The binder covers a surface of the DUF4166 domain-containing protein from Actinomycetes that is formed by a short N-terminal helix, neighbouring strands and the loops around them. Hydrophobic and aromatic side chains lie here among charged ones. The binder is a 74-residue miniprotein. All structures and binding effects described here are computed, not measured.

Target sequence: MSGHDVWIMRFHLGDRPVTATGTLDVHRGARWPARVLAAALRLPATGTEVPLRVRIERSPTGGELWARDIGGRRLDSTQRRSGDVVTEIVGPVEIRMRLTVRLDHLEFTPIGGTLRIGPVRIPLPRALAPHTSAVATVGPTDRSTFEVDARIWVPSVGLLLAYRGHVHEEEAGDG

Starting binder: MKMIITVDGAEFEVIMRRRKDDPNVYTVEIKFPSGRSYEFRLDNPRDIRAFQDAMANGNEERVFLFLAQVLFAQ

The two are predicted to dock like this:
Amino acid sequence: MSGHDVWIMRFHLGDRPVTATGTLDVHRGARWPARVLAAALRLPATGTEVPLRVRIERSPTGGELWARDIGGRRLDSTQRRSGDVVTEIVGPVEIRMRLTVRLDHLEFTPIGGTLRIGPVRIPLPRALAPHTSAVATVGPTDRSTFEVDARIWVPSVGLLLAYRGHVHEEEAGDG
Amino acid sequence: MKMIITVDGAEFEVIMRRRKDDPNVYTVEIKFPSGRSYEFRLDNPRDIRAFQDAMANGNEERVFLFLAQVLFAQ
């Protein structure tokens, strides 16, 4: 079976870094506490056709490093897996999540988290932990393109960020 | 239930099993040639039946496309 037109599988099968680009429509949540939190976390600002560049590579520790540039804003994360638990680290925030697949979307449900401030580790209650719901669909006419739609919210605060758009592998010479 | 999928000459293994702690939930494990594995849960009966049918019928492409979407949405 040929999988070269589904680029994320090449990363998982071959461990070579991959770079993808695309555009997103980005929307911050409307509630003021959510907007303050999103700003503190340096999440992307609301905008249309915001350029996205993402590089995915294997972390030296065996996990995944996702380096994102969204409209000039860097959002890097590392991800590690143990069983059905995904641990994602973004800056000082570590969230352990369980991945459940439903018919039309993916749910990342937090099961624990930690905020690191220097040597101090503060547990995050679930009411303060981010939840993510995401759809990623292989493009109907171009299997090298993914259509994406994601929402990130904190139950006690509301929606932090929603985005949707298209992402495709960057070819050599896309200059 | 177990299936081997070959993509561009590489083989990876897909394993679907019912959880012991909740018989209404299944775990799907993806084992890559490197020894790394990824897991996720299926807890909707329609998704469980659809995935079981694809694996039982040996429909490698249908399983592959489903997994690619799961692996990308990170």
């Amino acid at each position: 079976m040929s999988g070269h037109d589904v680029w994320i599988m090449r990363f998982h099968l071959g461990d070579r870094p991959v770079t993808a680009t695309g555009t997103l429509d980005v929307h911050r949540g409307a509630r003021w506490p959510a907007r303050v939190l999103a700003a503190a976390l340096r999440l992307p600002a609301t905008g249309t056709e915001v350029p996205l560049r993402v590089r995915i590579e294997r972390s030296p520790t065996g996990g995944e490093l996702w380096a994102r540039d969204i409209g000039g804003r860097r959002l890097d994360s590392t991800q590690r897996r143990s069983g059905d638990v995904v641990t994602e680290i973004v800056g000082p925030v570590e969230i352990r999540m369980r991945l459940t697949v439903r018919l039309d979307h993916l749910e990342f449900t937090p099961i624990g988290g930690t905020l690191r401030i220097g040597p101090v580790r503060i547990p995050l209650p679930r009411a303060l932990a981010p939840h993510t719901s995401a759809v990623a669909t292989v493009g109907p006419t171009d299997r090298s393109t993914f259509e994406v739609d994601a929402r990130i919210w904190v139950p006690s605060v509301g929606l932090l960020l929603a985005y949707r758009g298209h992402v495709h592998e960057e070819e050599a010479g896309d200059g | 239930m177990k299936m081997i999928i070959t993509v561009d000459g590489a083989e990876f293994e897909v394993i679907m099993r019912r959880r012991k702690d909740d018989p209404n939930v299944y775990t799907v494990e993806i084992k890559f040639p490197s020894g790394r594995s990824y897991e996720f849960r299926l807890d909707n009966p329609r998704d469980i039946r659809a995935f079981q049918d694809a694996m039982a019928n040996g429909n490698e492409e249908r399983v592959f496309l489903f997994l690619a979407q799961v692996l990308f949405a990170q």

In the starting model, the binder's fourth strand pairs with the target backbone at Leu99 and Val101. Its second helix and tail reach from target Met9 to the aromatic residues Trp7, Trp66 and Phe146. Edits always refer to the binder, and each variant is built on and compared with the reference, the best design so far.

## Variant 1

F32W/Y38F/F40W/A68R: predicted binding deteriorates versus the reference, here the starting design. The variant cannot be placed reliably, so only the old contacts are known. Phenylalanine lacks the hydroxyl with which binder Tyr38 hydrogen-bonds to target His12, Arg58 and Glu64. The tryptophans and arginine also add bulk at positions already touching the target, which may crowd the interface.

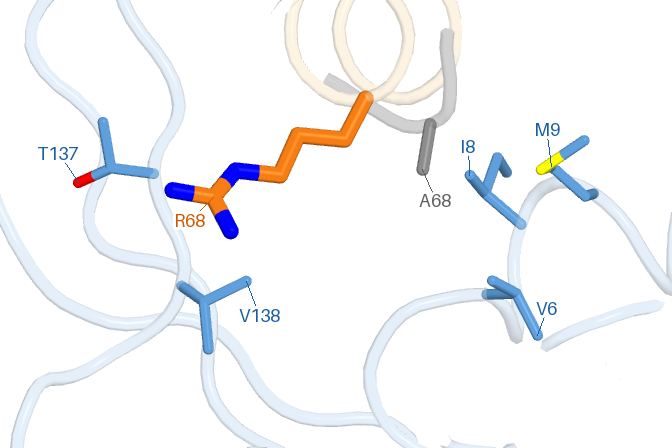
A68R near target Val6, Ile8 and Met9, with the old side chain gray, the new one orange and target residues blue. In every panel, a dashed line is a polar contact in that particular model; only those that persist from model to model count as bonds in the text.

## Variant 2

As long as it carries T6L/E61Q/A68M/V70Y, the binder is expected to underperform the reference by a wide margin. Again no dependable bound structure emerges. Binder Glu61 loses the charge that pairs with target Arg143, and larger residues replace binder Ala68 and Val70, which rest on target Met9 and Val101. Either lost attraction or crowding could contribute.

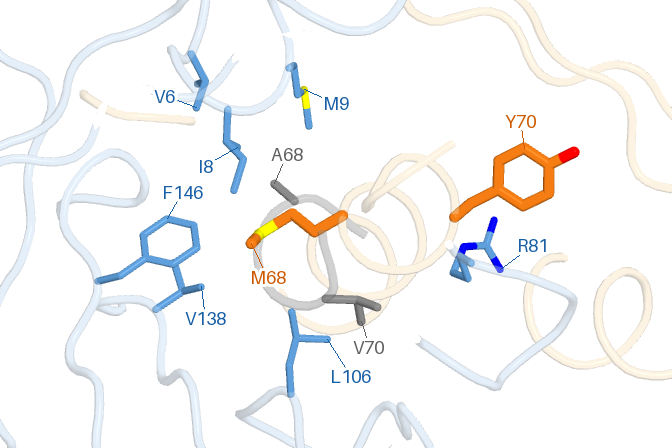
A68M and V70Y with target Met9, Arg81, Leu106 and Phe146.

## Variant 3

With S34K/D47P/L65R/Q74H in place, the target is predicted to be engaged about as well as by the reference, which stays unchanged. Binder His74 keeps contact with target Trp66, reaches Phe108 and hydrogen-bonds to Gln79. However, binder Pro47 gives up a hydrogen bond to the target Leu103 backbone, and binder Arg65 brings positive charge near target Arg143. Binder Lys34 only grazes target Asp15. Gains and losses may cancel.

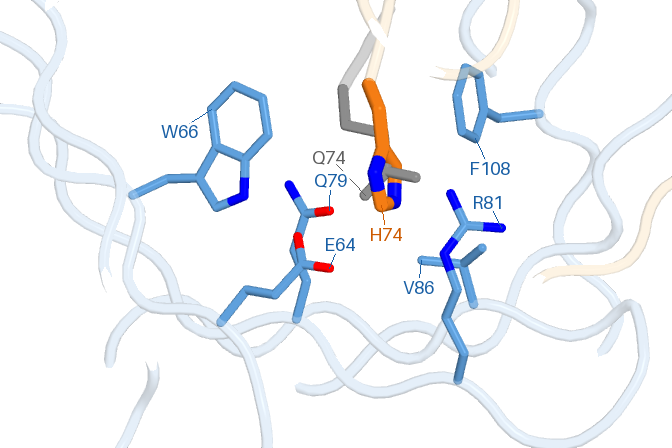
Q74H with target Trp66, Gln79 and Phe108.

## Variant 4

F32W/D43Y/V70E/Q74Y: computed binding deteriorates sharply versus the reference. The binder's position is uncertain, so any explanation is tentative. D43Y removes the salt-bridge partner of target Arg102, while V70E puts a carboxylate where valine meets hydrophobic target Val101. F32W appears in a second losing variant, but again alongside other edits.

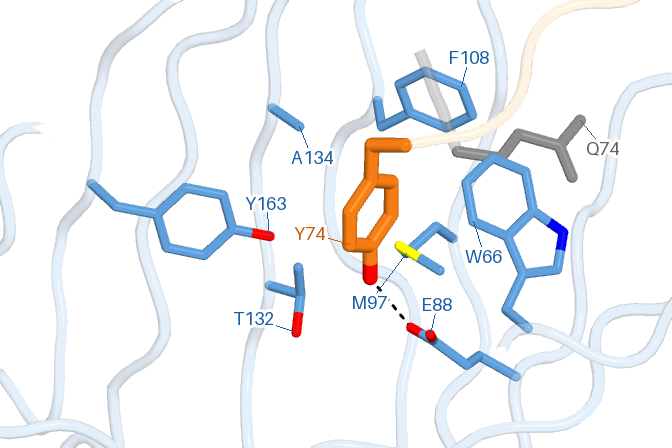
Q74Y with target Trp66, Phe108 and Tyr163.

## Variant 5

With E61I/F72Q included, the binder is expected to underperform the reference, and the model settles on no trustworthy arrangement. In the reference, binder Phe72 sits among target Trp7, Ile8, Ala136, Phe146, Val148 and Val167. Polar glutamine is probably a poor filler for this hydrophobic pocket, although E61I also removes the salt bridge to target Arg143.

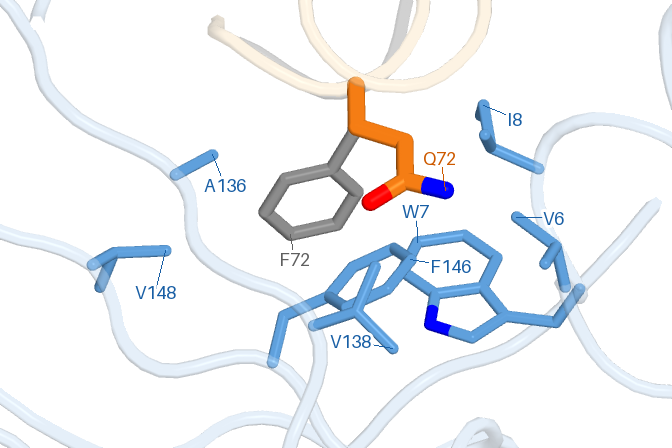
F72Q with target Trp7, Ile8, Phe146 and Val148.

## Variant 6

With S34N/N44E in place, the modelled target is engaged better than by the reference. Neither original loop residue makes a lasting contact. Now binder Asn34 hydrogen-bonds to the backbone of target His12 and Leu13, at the end of the short helix, where its amide may reach further than serine can. Binder Glu44 lies against the oppositely charged target Arg102. Either edit could supply the gain, and both are carried into the new reference.

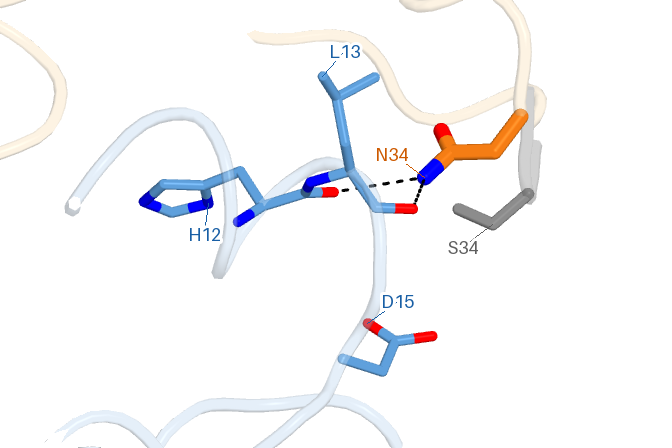
S34N with target His12, Leu13 and Asp15.

## Variant 7

R36T/R41N: predicted binding weakens versus the reference. Binder Arg36 and Arg41 form salt bridges with target Asp15 and Asp84 respectively, and both bridges disappear. Binder Thr36 merely brushes target Arg58. Binder Asn41 keeps the strand pairing and hydrogen-bonds to target Asp84, which also finds a new charged partner in binder Arg19. These substitutes apparently do not make up the difference.

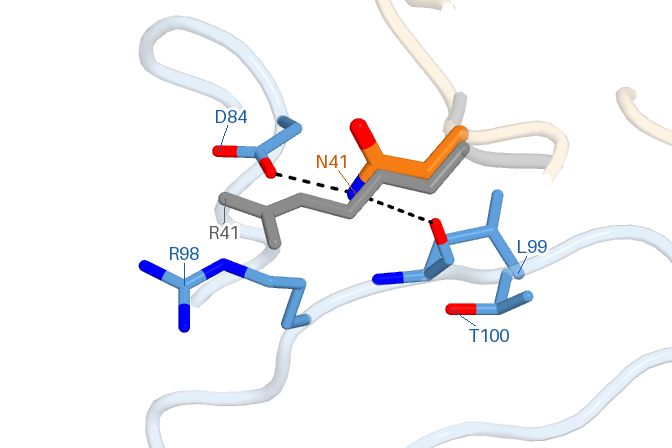
R41N with target Asp84, Arg98, Leu99 and Thr100.

## Variant 8

As long as it carries E39L/R46Y/F66T/Q74L, the binder is expected to outbind the reference by a large margin. Binder Gln74 lies against target Arg81 in the reference, whereas Leu74 nestles against target Trp66 and Val148, and its backbone hydrogen-bonds to target Tyr163. Binder Leu39 keeps its predecessor's contacts but removes a negative charge beside target Asp84.

Binder Tyr46 only skims target Leu103, and binder Thr66 makes no consistent contact. Elsewhere, binder Arg62 gains a salt bridge to target Asp104. Better hydrophobic burial at the tail is a plausible cause, though no edit is isolated. All four pass into the new reference.

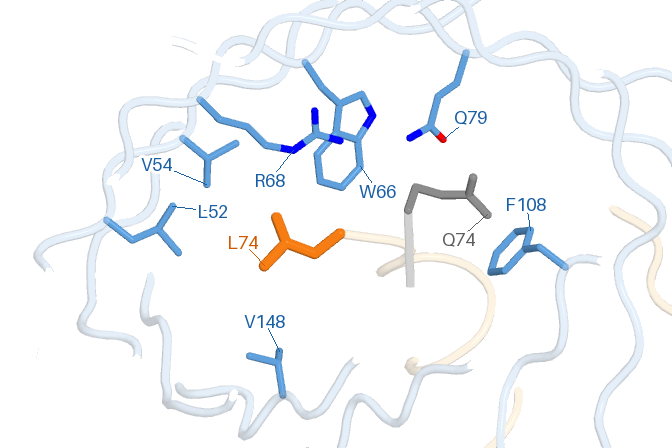
Q74L with target Trp66, Gln79, Phe108 and Val148.

## Variant 9

With P33M/R36Y in place, the target is predicted to be engaged far worse than by the reference. Binder Met33 loses proline's contact with target Leu13. Binder Tyr36 rests on target Arg58 but lacks arginine's salt bridge to target Asp15 and its backbone partners, target His12 and Gly14. Binder Asn34 also releases target Leu13, suggesting that the whole loop loosens.

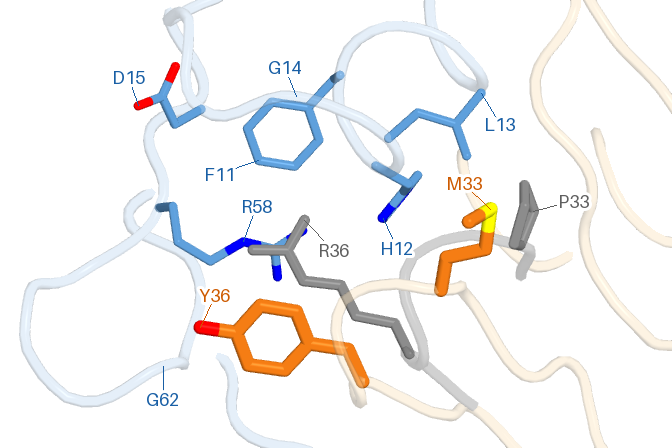
R36Y and P33M with target His12, Leu13, Asp15 and Arg58.

## Variant 10

D8E/F40M: modelled binding falls steeply versus the reference, although both edits look conservative. The longer binder Glu8 shifts from target Gly3 to His4, Asp5 and Val6. Binder Met40 still touches target Leu99 and Val101, but neighbouring binder Arg41 loses its salt bridge to target Asp84. Side-chain length and shape may matter here even when charge and hydrophobicity are preserved.

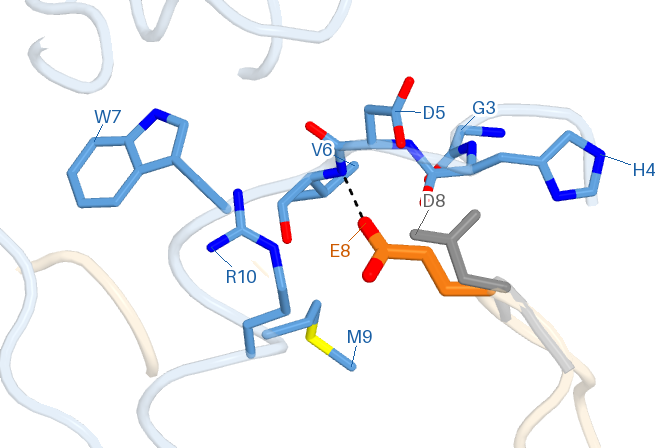
D8E with target Gly3, His4, Asp5 and Val6.

## Variant 11

With R41Q/L42K/E61G/L74F included, the binder is expected to fall short of the reference. Strand pairing survives, and binder Lys42 hydrogen-bonds to the target Val101 backbone, but salt bridges to target Asp84, Arg143 and Asp104 are lost. Binder Phe74 lies against target Arg81 instead of nestling against Trp66 and Val148. Glycine may also destabilize the binder's second helix.

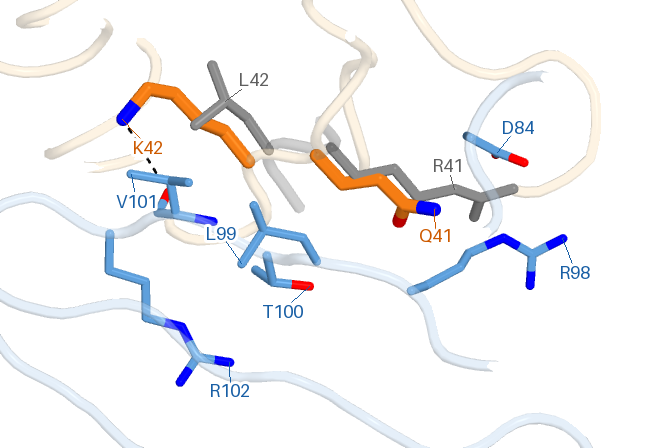
R41Q and L42K with target Asp84, Arg98 and Val101.

## Variant 12

With R41E/L71T in place, computed engagement of the target is worse than with the reference. Binder position 41 lies near both target Asp84 and Arg98, so reversing its charge exchanges partners: glutamate bridges to the arginine but faces the like-charged aspartate. The smaller binder Thr71 keeps target Met9 and His12 but loses Ile8. The cost could come from either edit.

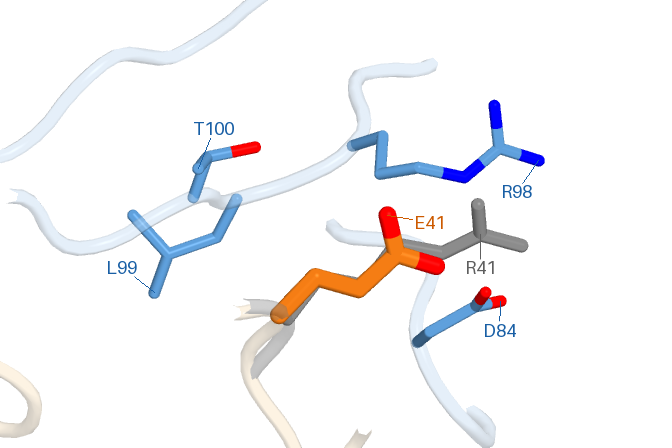
R41E with target Asp84 and Arg98.

## Variant 13

Q69N/L74H: predicted binding improves over the reference. The shorter binder Asn69 retains hydrogen bonds to the backbone of target Asp104 and Ala136. Binder His74 leaves target Trp66 and Val148 to lie along the target strand at Ala134, Val135 and Ala136. Binder Thr6 also regains its backbone hydrogen bond to target Met1. With contacts both gained and lost, the reason for the improvement is unclear. This variant becomes the reference.

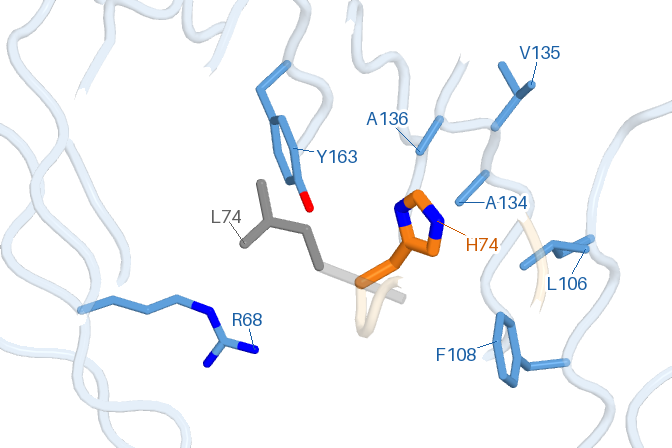
L74H with target Ala134, Val135 and Ala136.

## Variant 14

With L39E/L42I included, the binder is expected to track the reference closely, and the edits are not kept. Binder Glu39 still touches target Gly83 and Asp84, despite the like charge, while binder Ile42 has only a glancing contact with target Val101. Since this undoes E39L at no evident cost, that edit is probably not the main source of the gain in variant 8.

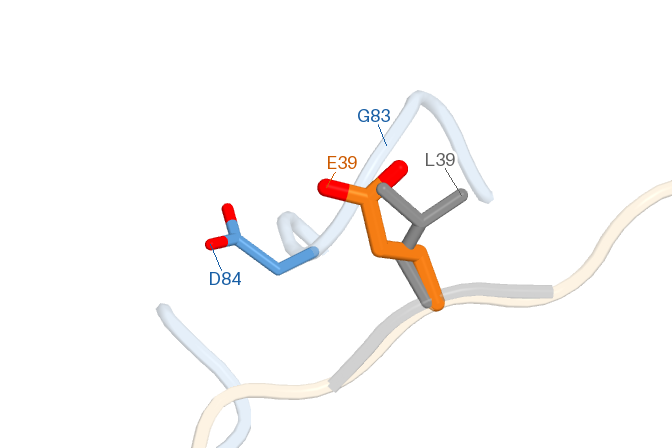
L39E with target Gly83 and Asp84.

## Variant 15

With F12M/F32Y/R36Q/F64K in place, the target is predicted to be engaged much more poorly than by the reference. Binder Lys64 gains a salt bridge to target Asp5 but gives up phenylalanine's contacts with target Met1 and Val6. Binder Met12 loses target Met9, and binder Gln36 loses the bridge to target Asp15, while binder Tyr32 keeps the old contacts. Backbone hydrogen bonds to target Met1 also vanish, suggesting a weaker grip on the whole N-terminal segment.

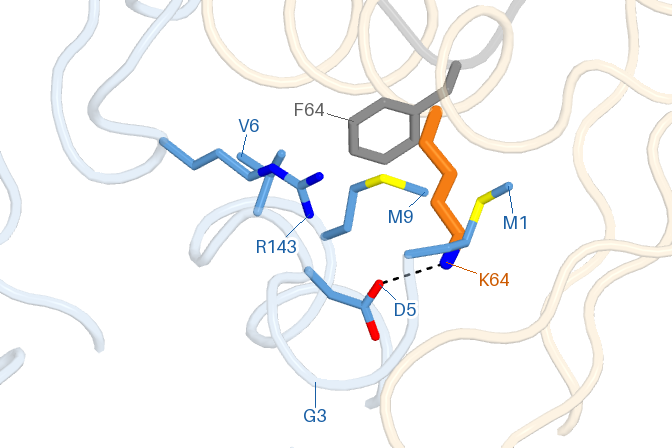
F64K with target Met1, Asp5, Val6 and Met9.

## Variant 16

L39S/R41Y: computed binding deteriorates greatly versus the reference. Binder Tyr41 preserves the strand pairing and packing, but offers target Asp84 a hydrogen bond in place of a salt bridge. Binder Ser39 loses target Gly83, and binder Asp8 loses hydrogen bonds to target Met1 and Gly3. The missing charge pair may contribute, as in the other replacements of binder Arg41.

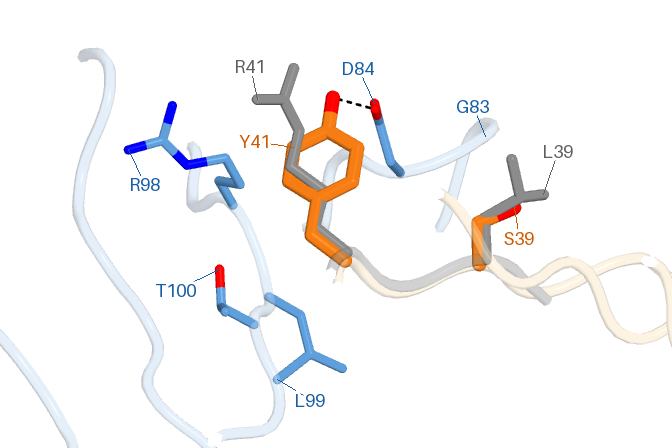
R41Y and L39S with target Gly83, Asp84 and Arg98.

## The resulting design

The best design is variant 13, which carries S34N/E39L/N44E/R46Y/F66T/Q69N/Q74H relative to the start. It is predicted to bind far better than the starting binder, and its interface is modelled with confidence.

Final binder: MKMIITVDGAEFEVIMRRRKDDPNVYTVEIKFPNGRSYLFRLDEPYDIRAFQDAMANGNEERVFLTLANVLFAH

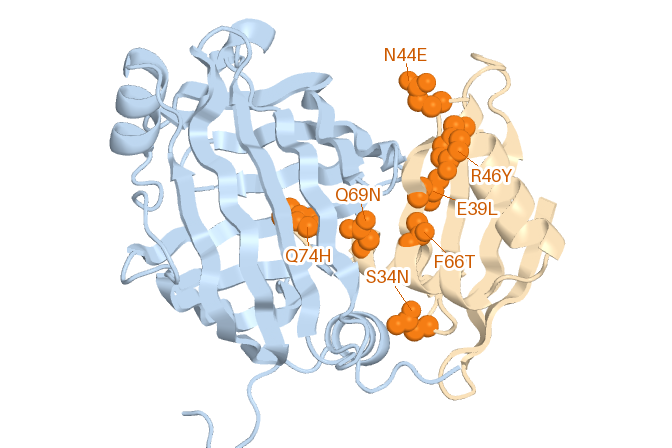
The whole final complex, with the target pale blue, the binder pale orange and side chains that differ from the start as orange spheres.

## What the predictions favor

Because every variant combines edits, preferences at single positions are inferences. The predictions favor a binder strand paired with target Leu99 and Val101, with arginines at binder positions 36 and 41 facing target Asp15 and Asp84. Every variant that replaces either arginine fares worse.

Around the target's N-terminal segment, they favor hydrophobic cover from binder Phe12, Phe32, Pro33, Phe64 and Leu71, with the short polar side chains of binder Asp8 and Asn34 bonding to target backbone. Binder Phe72 supplies an aromatic ring for the pocket at target Trp7, Phe146 and Val148. Acidic residues at binder positions 43 and 44 complement target Arg102, as binder Glu61 does target Arg143. An amide at binder position 69 reaches target backbone, and the best design combines asparagine there with histidine at 74, where leucine also features in a gain.

The predictions argue against removing these salt bridges, putting polar residues in place of binder Phe64, Leu71 or Phe72, and adding bulk or charge at binder positions 68 and 70.